Designing a nanobody against an Actinoplanes immunity protein

The target is immunity protein 53 of a polymorphic toxin system from Actinoplanes xinjiangensis, possibly a single domain of it: MRYLIFFETPDGGWRVPRQTLMTRLSTDWPGATLVPAAEMGVTRQRDVGWTYAEDGADIEGWSATDGSGISLEGDDDLTARFAAWYRSLVPDGITVRFSDEMYSFDVEVPAGASPGEVAELLRTS

The starting nanobody, numbered sequentially along its chain: DVQLVESGGGLVQPGGSLRLSCAASESISLFMAMAWYRQGPGEQRELVAVINFDDITHYADSVKGRFTISRDNAKNMVYLLMSNLRPEDTAVYYCNRIGGRPWGQGTQVTVSS

Predicted starting complex, target first:
């Protein structure tokens, strides 16, 4: 199942800077591996791609080019941890949504939400 | 607020085709997903098709295989190609980003012999 975590701001509003995402991936997720640009396909809406593996679980992530969200596909616990992590990159006053790719599951991630709280959102939805 | 202008609707016979267009007042590349919805007489607005930021698409079962959502970020346009239209496809069609407000005026599609 593929999940999305994202936010909206007015045109010209705040976005996650590409360099912030890259720096935080390297510092907060040692061992994450960047996906080369040649593997991104023909679409130009994906920007930063990565994989991460831990204890037999894995996950793939992709950022949107404009810095308004990421997609996550892989282990559910890793999904919750990356979603909570991404929430922490976004200012507290901005509403952040967490949904599946068909938008049938669609919840708000509160500022300061722990990985456990996000995992509970996944399990109960 | 994002302004949305839908066009391309009309009266068509069963089995016919139409292409709907949607112009947005802000860059659609700013949104994680764009969608088409429809609302028939006395019905709630229902999701018809979604295109995610990376061009992965999803469709309601009732239109799968007959409708195609697409977008052109450079022109700031979203499209819905409708084929093999049926009387039950009669509705006002709306585009929006997922979770978005306000709605546009929509474009009426009427499938009738």
């Amino acid at each position: 199942m593929r999940y999305l975590i994202f936010f909206e701001t007015p045109d010209g509003g705040w976005r996650v800077p590409r360099q912030t995402l890259m720096t935080r991936l390297s510092t907060d997720w040692p061992g994450a591996t960047l996906v080369p640009a040649a593997e991104m396909g023909v679409t130009r809406q994906r920007d930063v791609g990565w994989t991460y593996a831990e204890d037999g679980a894995d996950i793939e992530g992709w950022s949107a080019t404009d810095g308004s969200g990421i997609s996550l596909e892989g282990d559910d616990d890793l999904t919750a941890r990356f979603a909570a992590w991404y929430r922490s990159l976004v200012p507290d006053g901005i509403t952040v949504r967490f949904s599946d790719e068909m938008y049938s599951f669609d919840v708000e991630v509160p500022a300061g939400a722990s990985p456990g709280e996000v995992a509970e959102l996944l399990r109960t939805s | 607020d994002v302004q949305l202008v839908e066009s391309g609707g009309g009266l068509v016979q069963p089995g016919g085709s139409l292409r709907l267009s949607c112009a947005a007042s802000e860059s659609i590349s700013l949104f994680m997903a764009m969608a088409w919805y429809r609302q028939g007489p006395g019905e709630q607005r229902e999701l018809v098709a979604v295109i995610n930021f990376d061009d992965i698409t999803h469709y309601a079962d009732s239109v799968k295989g007959r409708f195609t959502i697409s977008r052109d970020n450079a022109k700031n346009m979203v499209y819905l190609l409708m084929s093999n239209l049926r009387p039950e496809d009669t509705a006002v069609y709306y585009c929006n980003r997922i979770g978005g407000r306000p709605w546009g005026q929509g474009t009426q599609v009427t499938v009738s012999s």

All structures and binding effects described here are predicted by computation, and none is measured.

Problem. What does p.Arg97Phe, in the binder's CDR3, do to the starting design, our parent?

Solution. It is expected to hurt. Arg97 lies against target Glu8 and forms a salt bridge with it, whereas phenylalanine only brushes that residue. An uncharged ring cannot pair with a carboxylate, which probably explains the loss.

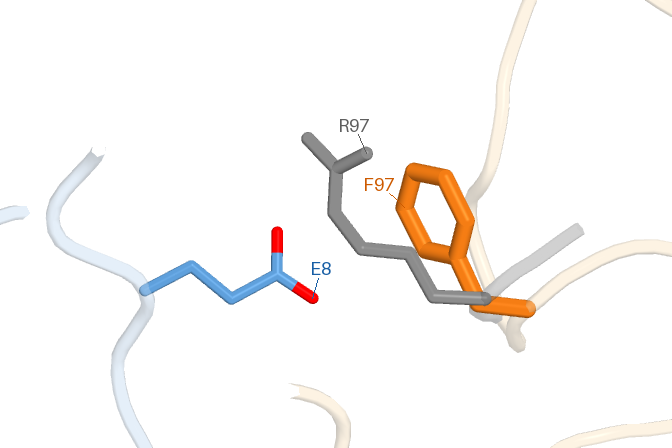
The p.Arg97Phe change beside target Glu8, with the old side chain gray, the new one orange and target residues blue. Dashes in these pictures mark polar contacts in a single prediction; only those that persist from model to model count as bonds in the text.

Problem. How does p.Asp54Gln, in CDR2, fare?

Solution. The mutant ranks far lower. Asp54 forms salt bridges with target Arg2 and Arg46, and with glutamine there, no reliable binding pose emerges. The two arginines seem to need a negative partner, which a neutral amide cannot supply.

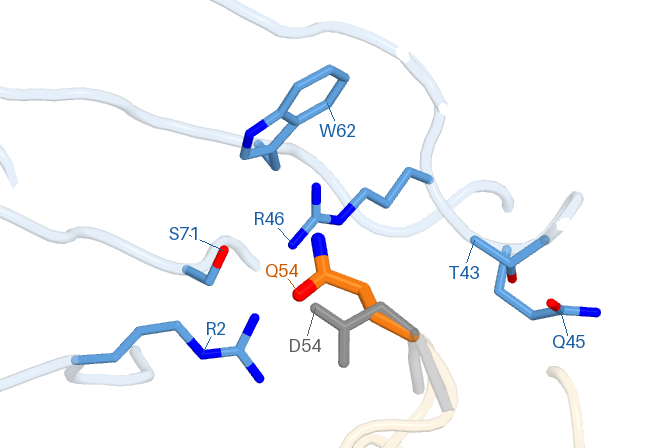
The p.Asp54Gln mutant laid onto the parent's pose, near target Arg2, Gln45 and Arg46.

Problem. What follows from p.Ala33Ile, in CDR1?

Solution. A predicted loss. Ala33 rests on target Tyr103, but isoleucine only grazes Tyr103 and Glu101. The pose shifts: binder Ser29 and Leu30 gain hydrogen bonds to the target, while binder Asn52 loses its bond to Tyr103. Isoleucine branches right beside the backbone and may be the wrong shape for this spot.

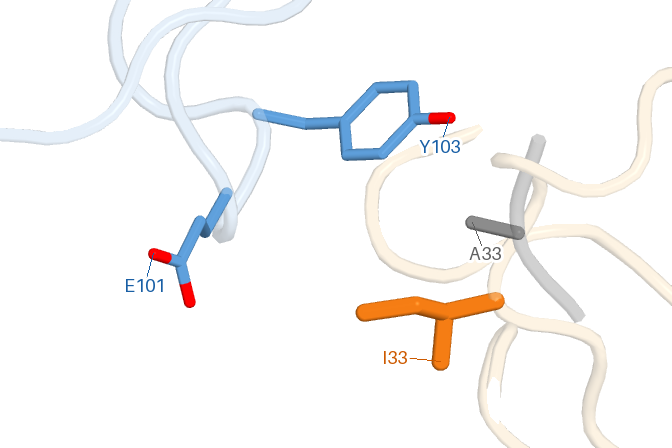
The p.Ala33Ile change with target Glu101 and Tyr103.

Problem. How does the CDR1 change p.Phe31Thr compare with the parent?

Solution. It is disfavored by the calculation. Phe31 hardly reaches target Glu8, while threonine makes a hydrogen bond to target Asp66. However, neighboring binder Met32 loses its packing on target Phe6 and Gly69. That may outweigh the new bond and the packing gained by binder Asn52 and Phe53.

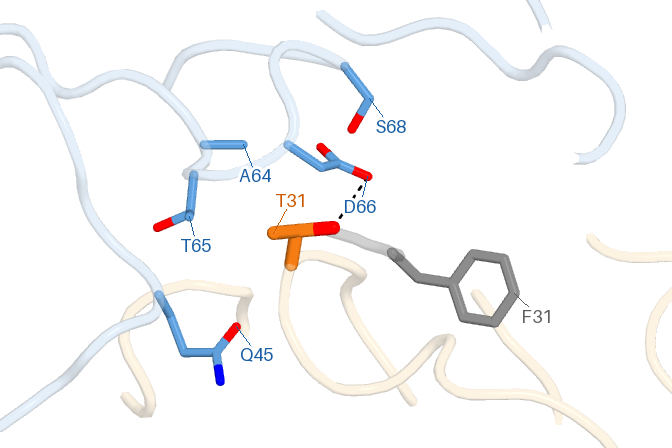
The p.Phe31Thr change, with the parent laid onto the new pose, near target Thr65, Asp66 and Ser68.

Problem. What about p.Leu30Asp, also in CDR1?

Solution. The predicted loss is large. Leu30 leans on target Asp11, and the aspartate mutant cannot be placed on the target with any certainty. Repulsion between the two carboxylates is a likely cause.

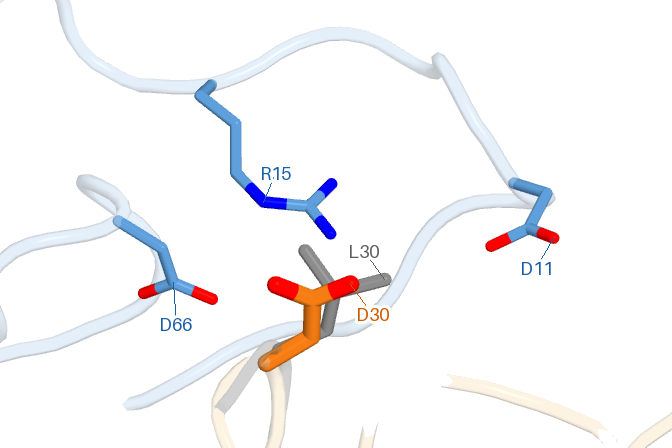
The p.Leu30Asp change with target Asp11, Arg15 and Asp66.

Problem. Back at position 33, what does p.Ala33Phe do?

Solution. It is expected to help, and this mutant becomes the parent. Where alanine meets only target Tyr103, phenylalanine also reaches Leu4, Phe6 and Ser99. The pose shifts, bringing binder Ile56 against target Glu101 and Met102, though binder Phe53 leaves target Ala64 and Ser71. Phenylalanine branches farther from the backbone than isoleucine does, which may let it cover this largely hydrophobic patch.

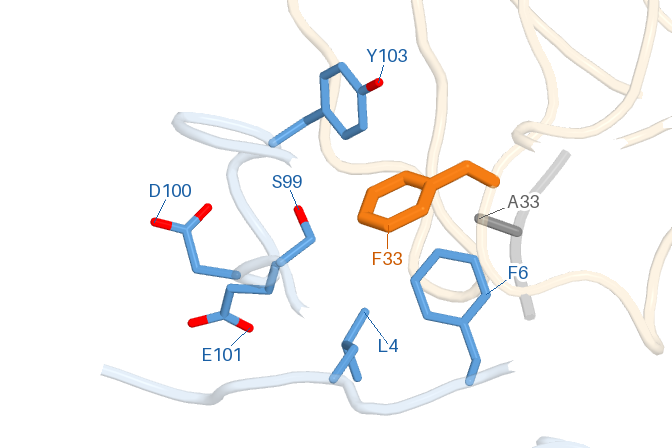
The p.Ala33Phe change among target Leu4, Phe6, Ser99 and Tyr103.

Problem. Does p.Arg101Lys, in CDR3, make a difference?

Solution. The mutant ranks about level with the parent, which stays. Arg101 only skims target Pro10, and lysine has no consistent partner on the target. Exchanging two positive residues at the fringe apparently matters little.

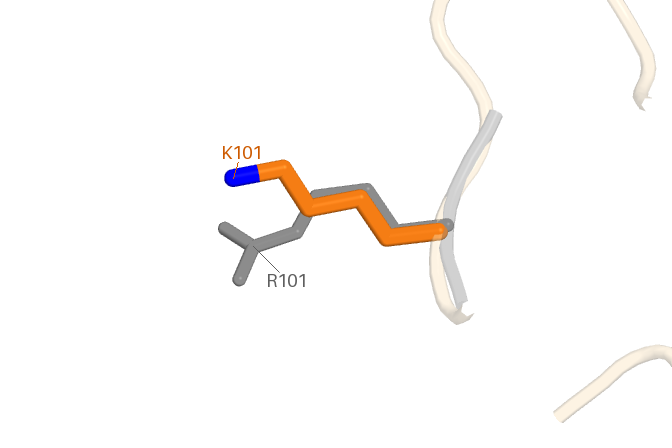
The p.Arg101Lys change, with no target residue near enough to be drawn.

Problem. Where does p.His58Asp, in CDR2, rank?

Solution. Far below the parent. His58 sits against target Tyr103, and with aspartate the model finds no dependable arrangement of the complex. Losing the ring's packing surface may be responsible, perhaps along with the added negative charge.

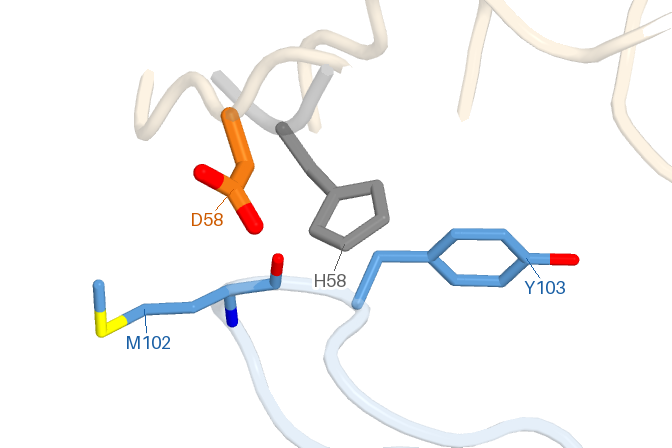
The p.His58Asp change with target Met102 and Tyr103.

Problem. What happens with p.Leu30His/p.Ile56His, spanning CDR1 and CDR2?

Solution. The pair is inferior by the score. In this parent Leu30 makes only glancing contact with target Asp66 and Ser68, whereas histidine settles against Thr65 and Asp66. Binder His56 covers target Glu101 and Met102, just as isoleucine does. These contacts do not explain the loss, and neither change can be blamed alone.

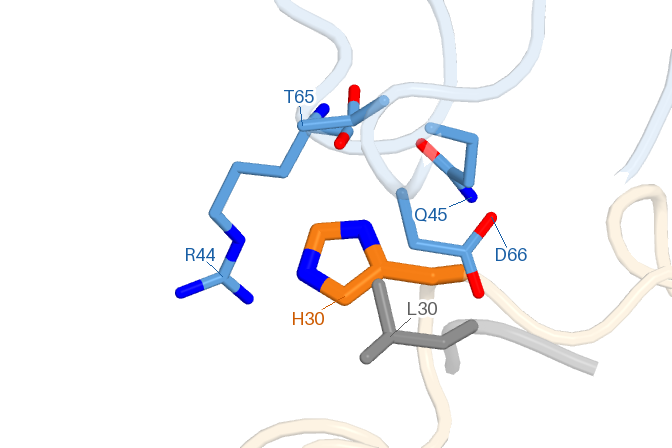
The p.Leu30His change with target Gln45, Thr65 and Asp66.

Problem. How does p.Phe33Leu/p.Ile98Gly, in CDR1 and CDR3, turn out?

Solution. It is favored by the calculation, and both changes carry forward. Leu33 retains the ring's contacts with target Leu4, Phe6 and Tyr103, but not Ser99. Binder position 98 trades packing on target Phe6, Arg97 and Tyr103 for a backbone hydrogen bond to Tyr103. As the pose shifts, binder Ala35 meets Tyr103 and binder Met32 meets target Ala64, while binder Ile56 loses its packing. Less bulk may let the binder seat differently, but the credit belongs to the pair.

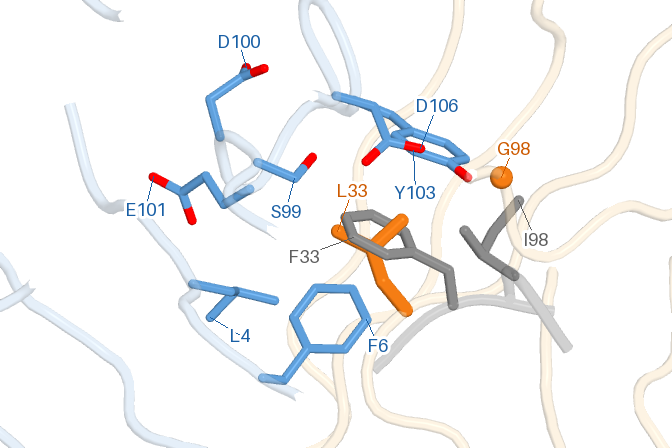
The p.Phe33Leu/p.Ile98Gly changes among target Leu4, Phe6, Tyr103 and Asp106.

Problem. What is the effect of p.Arg97Lys, in CDR3?

Solution. A predicted gain, making this mutant the parent. Lysine keeps arginine's salt bridge to target Glu8 and its backbone hydrogen bond to target Tyr103, although it no longer packs against Glu8. Elsewhere, binder Met32 reaches target Ile70 and binder Glu26 approaches the like-charged target Asp11, while binder Gly98 loses its hydrogen bond and binder Arg101 a salt bridge to Glu8. Keeping the charge probably separates lysine from phenylalanine, but these mixed contacts leave its advantage over arginine unexplained.

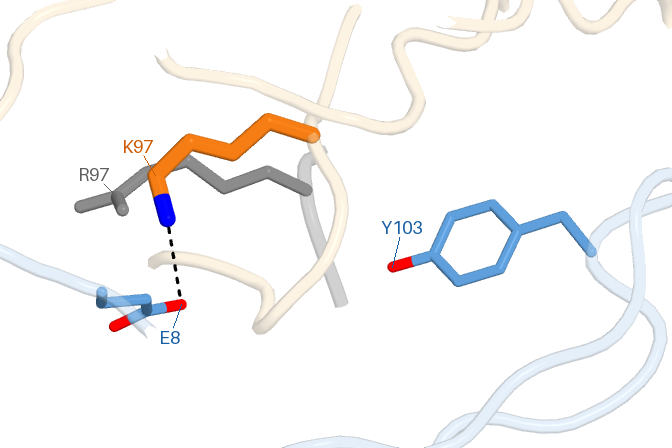
The p.Arg97Lys change with target Glu8 and Tyr103.

Problem. How does p.Asn52Asp, in CDR2, compare?

Solution. It ranks lower. Asn52 lies against target Glu101 and hydrogen-bonds to both its backbone and target Arg2. Aspartate forms a salt bridge with Arg2 but gives up Glu101, and binder Asp54 loses its own bridge to Arg2. The salt bridge thus merely changes hands. An amide, able to donate and accept hydrogen bonds, seems better suited here.

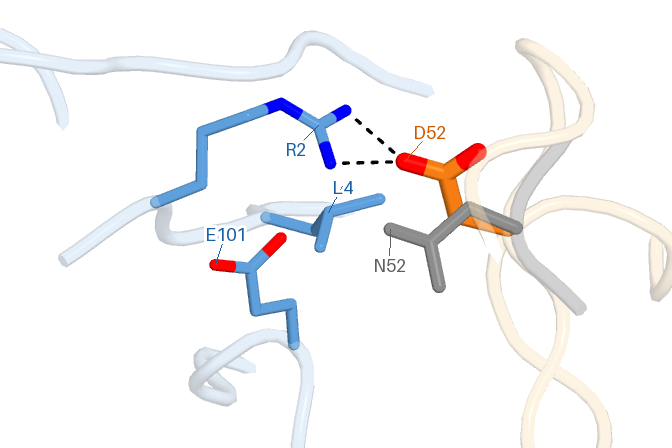
The p.Asn52Asp change with target Arg2, Leu4 and Glu101.

Problem. What comes of p.Asp55Trp/p.Gly100Ser, in CDR2 and CDR3?

Solution. The calculation strongly disfavors it. Trp55 rests on target Gln45, which aspartate only brushes. Binder Gly100 lightly touches target Glu8, Tyr103 and Asp106, and serine only grazes target Arg97. So large a drop is not evident from these contacts. The loop may need glycine's flexibility, but neither change is tested separately.

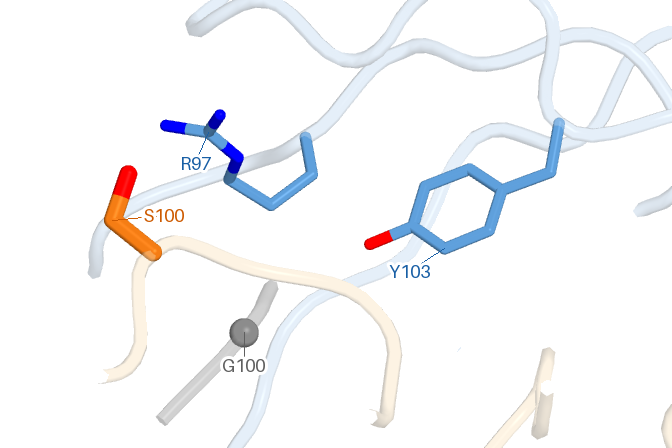
The p.Gly100Ser change with target Arg97 and Tyr103.

Problem. What does p.His58Asn do in CDR2?

Solution. It is expected to hurt badly. In the current parent, His58 hydrogen-bonds to target Glu101 and packs against Glu101 and Met102. The asparagine mutant yields no trustworthy pose. Since neutral asparagine fares poorly just as aspartate does, the missing ring looks a likelier cause than charge alone.

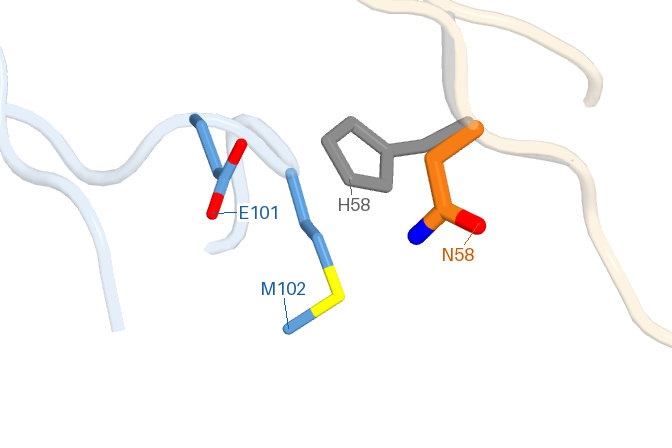
The p.His58Asn mutant laid onto the parent's pose, beside target Glu101 and Met102.

Problem. Where does p.Leu30Gln/p.His58Pro, in CDR1 and CDR2, land?

Solution. It ranks much lower. Gln30 replaces leucine's packing on target Asp11 with faint contacts to Thr9, Asp11, Arg15, Asp66 and Ser68. Pro58 still lies against target Glu101 and Met102 but cannot donate histidine's hydrogen bond, and binder Ala35 leaves target Tyr103. Either change could be responsible.

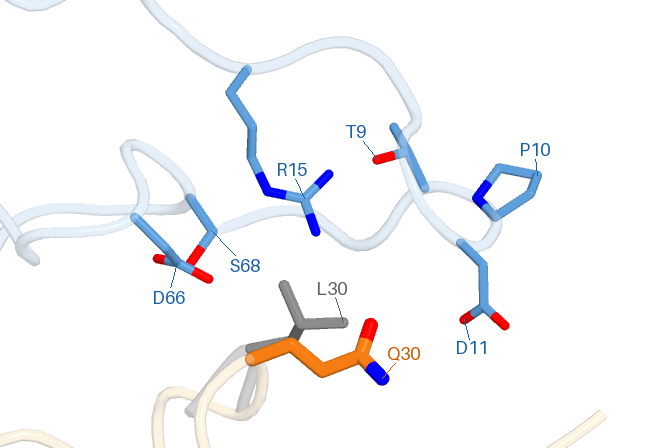
The p.Leu30Gln change with target Thr9, Asp11, Arg15, Asp66 and Ser68.

Problem. What is the outcome of p.Leu30Glu, in CDR1?

Solution. It is far inferior by the score. Instead of leucine's packing on target Asp11, glutamate forms a salt bridge with target Arg15 and presses against Asp66, placing its charge close to both aspartates. Repulsion plausibly outweighs the bridge, consistent with the aspartate result at this position.

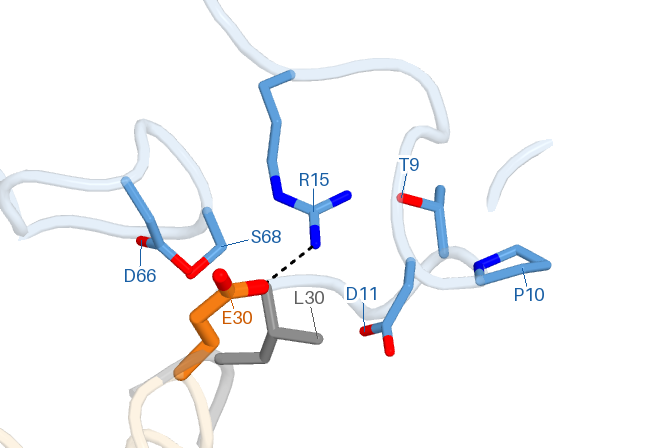
The p.Leu30Glu change among target Asp11, Arg15 and Asp66.

The best design overall is p.Ala33Leu/p.Arg97Lys/p.Ile98Gly relative to the start. It ranks far higher than the starting nanobody, and its interface is predicted with confidence.

Its sequence: DVQLVESGGGLVQPGGSLRLSCAASESISLFMLMAWYRQGPGEQRELVAVINFDDITHYADSVKGRFTISRDNAKNMVYLLMSNLRPEDTAVYYCNKGGGRPWGQGTQVTVSS

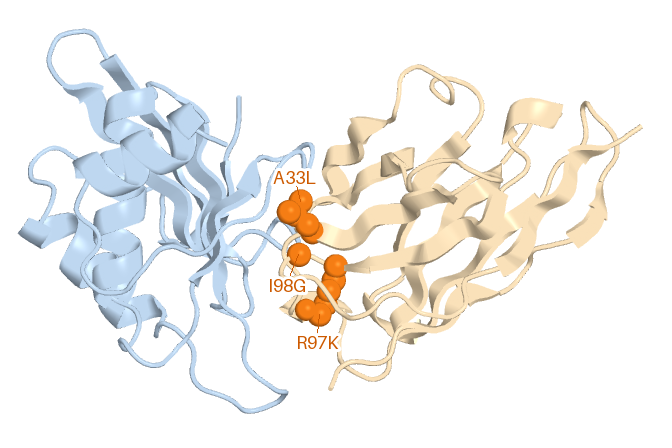
The whole final complex, with the target pale blue, the binder pale orange and the side chains changed from the start as orange spheres.

What does this target want from a binder? The predictions favor a hydrophobic center. Binder Met32, Leu33 and Phe53 gather around target Leu4, with Met32 also covering Phe6, while binder Leu33, Ala35, Tyr37 and Val50 surround target Tyr103. At position 33 they favor phenylalanine, or leucine together with Gly98, and disfavor isoleucine.

Around that center, they favor matched charges: binder Asp54 against target Arg2 and Arg46, and a positive residue at binder position 97, preferably lysine, against target Glu8. They also favor the binder's Asn52 amide and His58 ring for hydrogen bonding and packing at target Glu101, and leucine at binder position 30.

The changes to avoid, according to the calculation, are acids at binder positions 30 and 52, removing the charge at 54 or 97, replacing His58, threonine at 31, and Trp55 combined with Ser100. A new hydrogen bond or salt bridge is not enough for a predicted gain when it disrupts existing contacts or brings like charges together.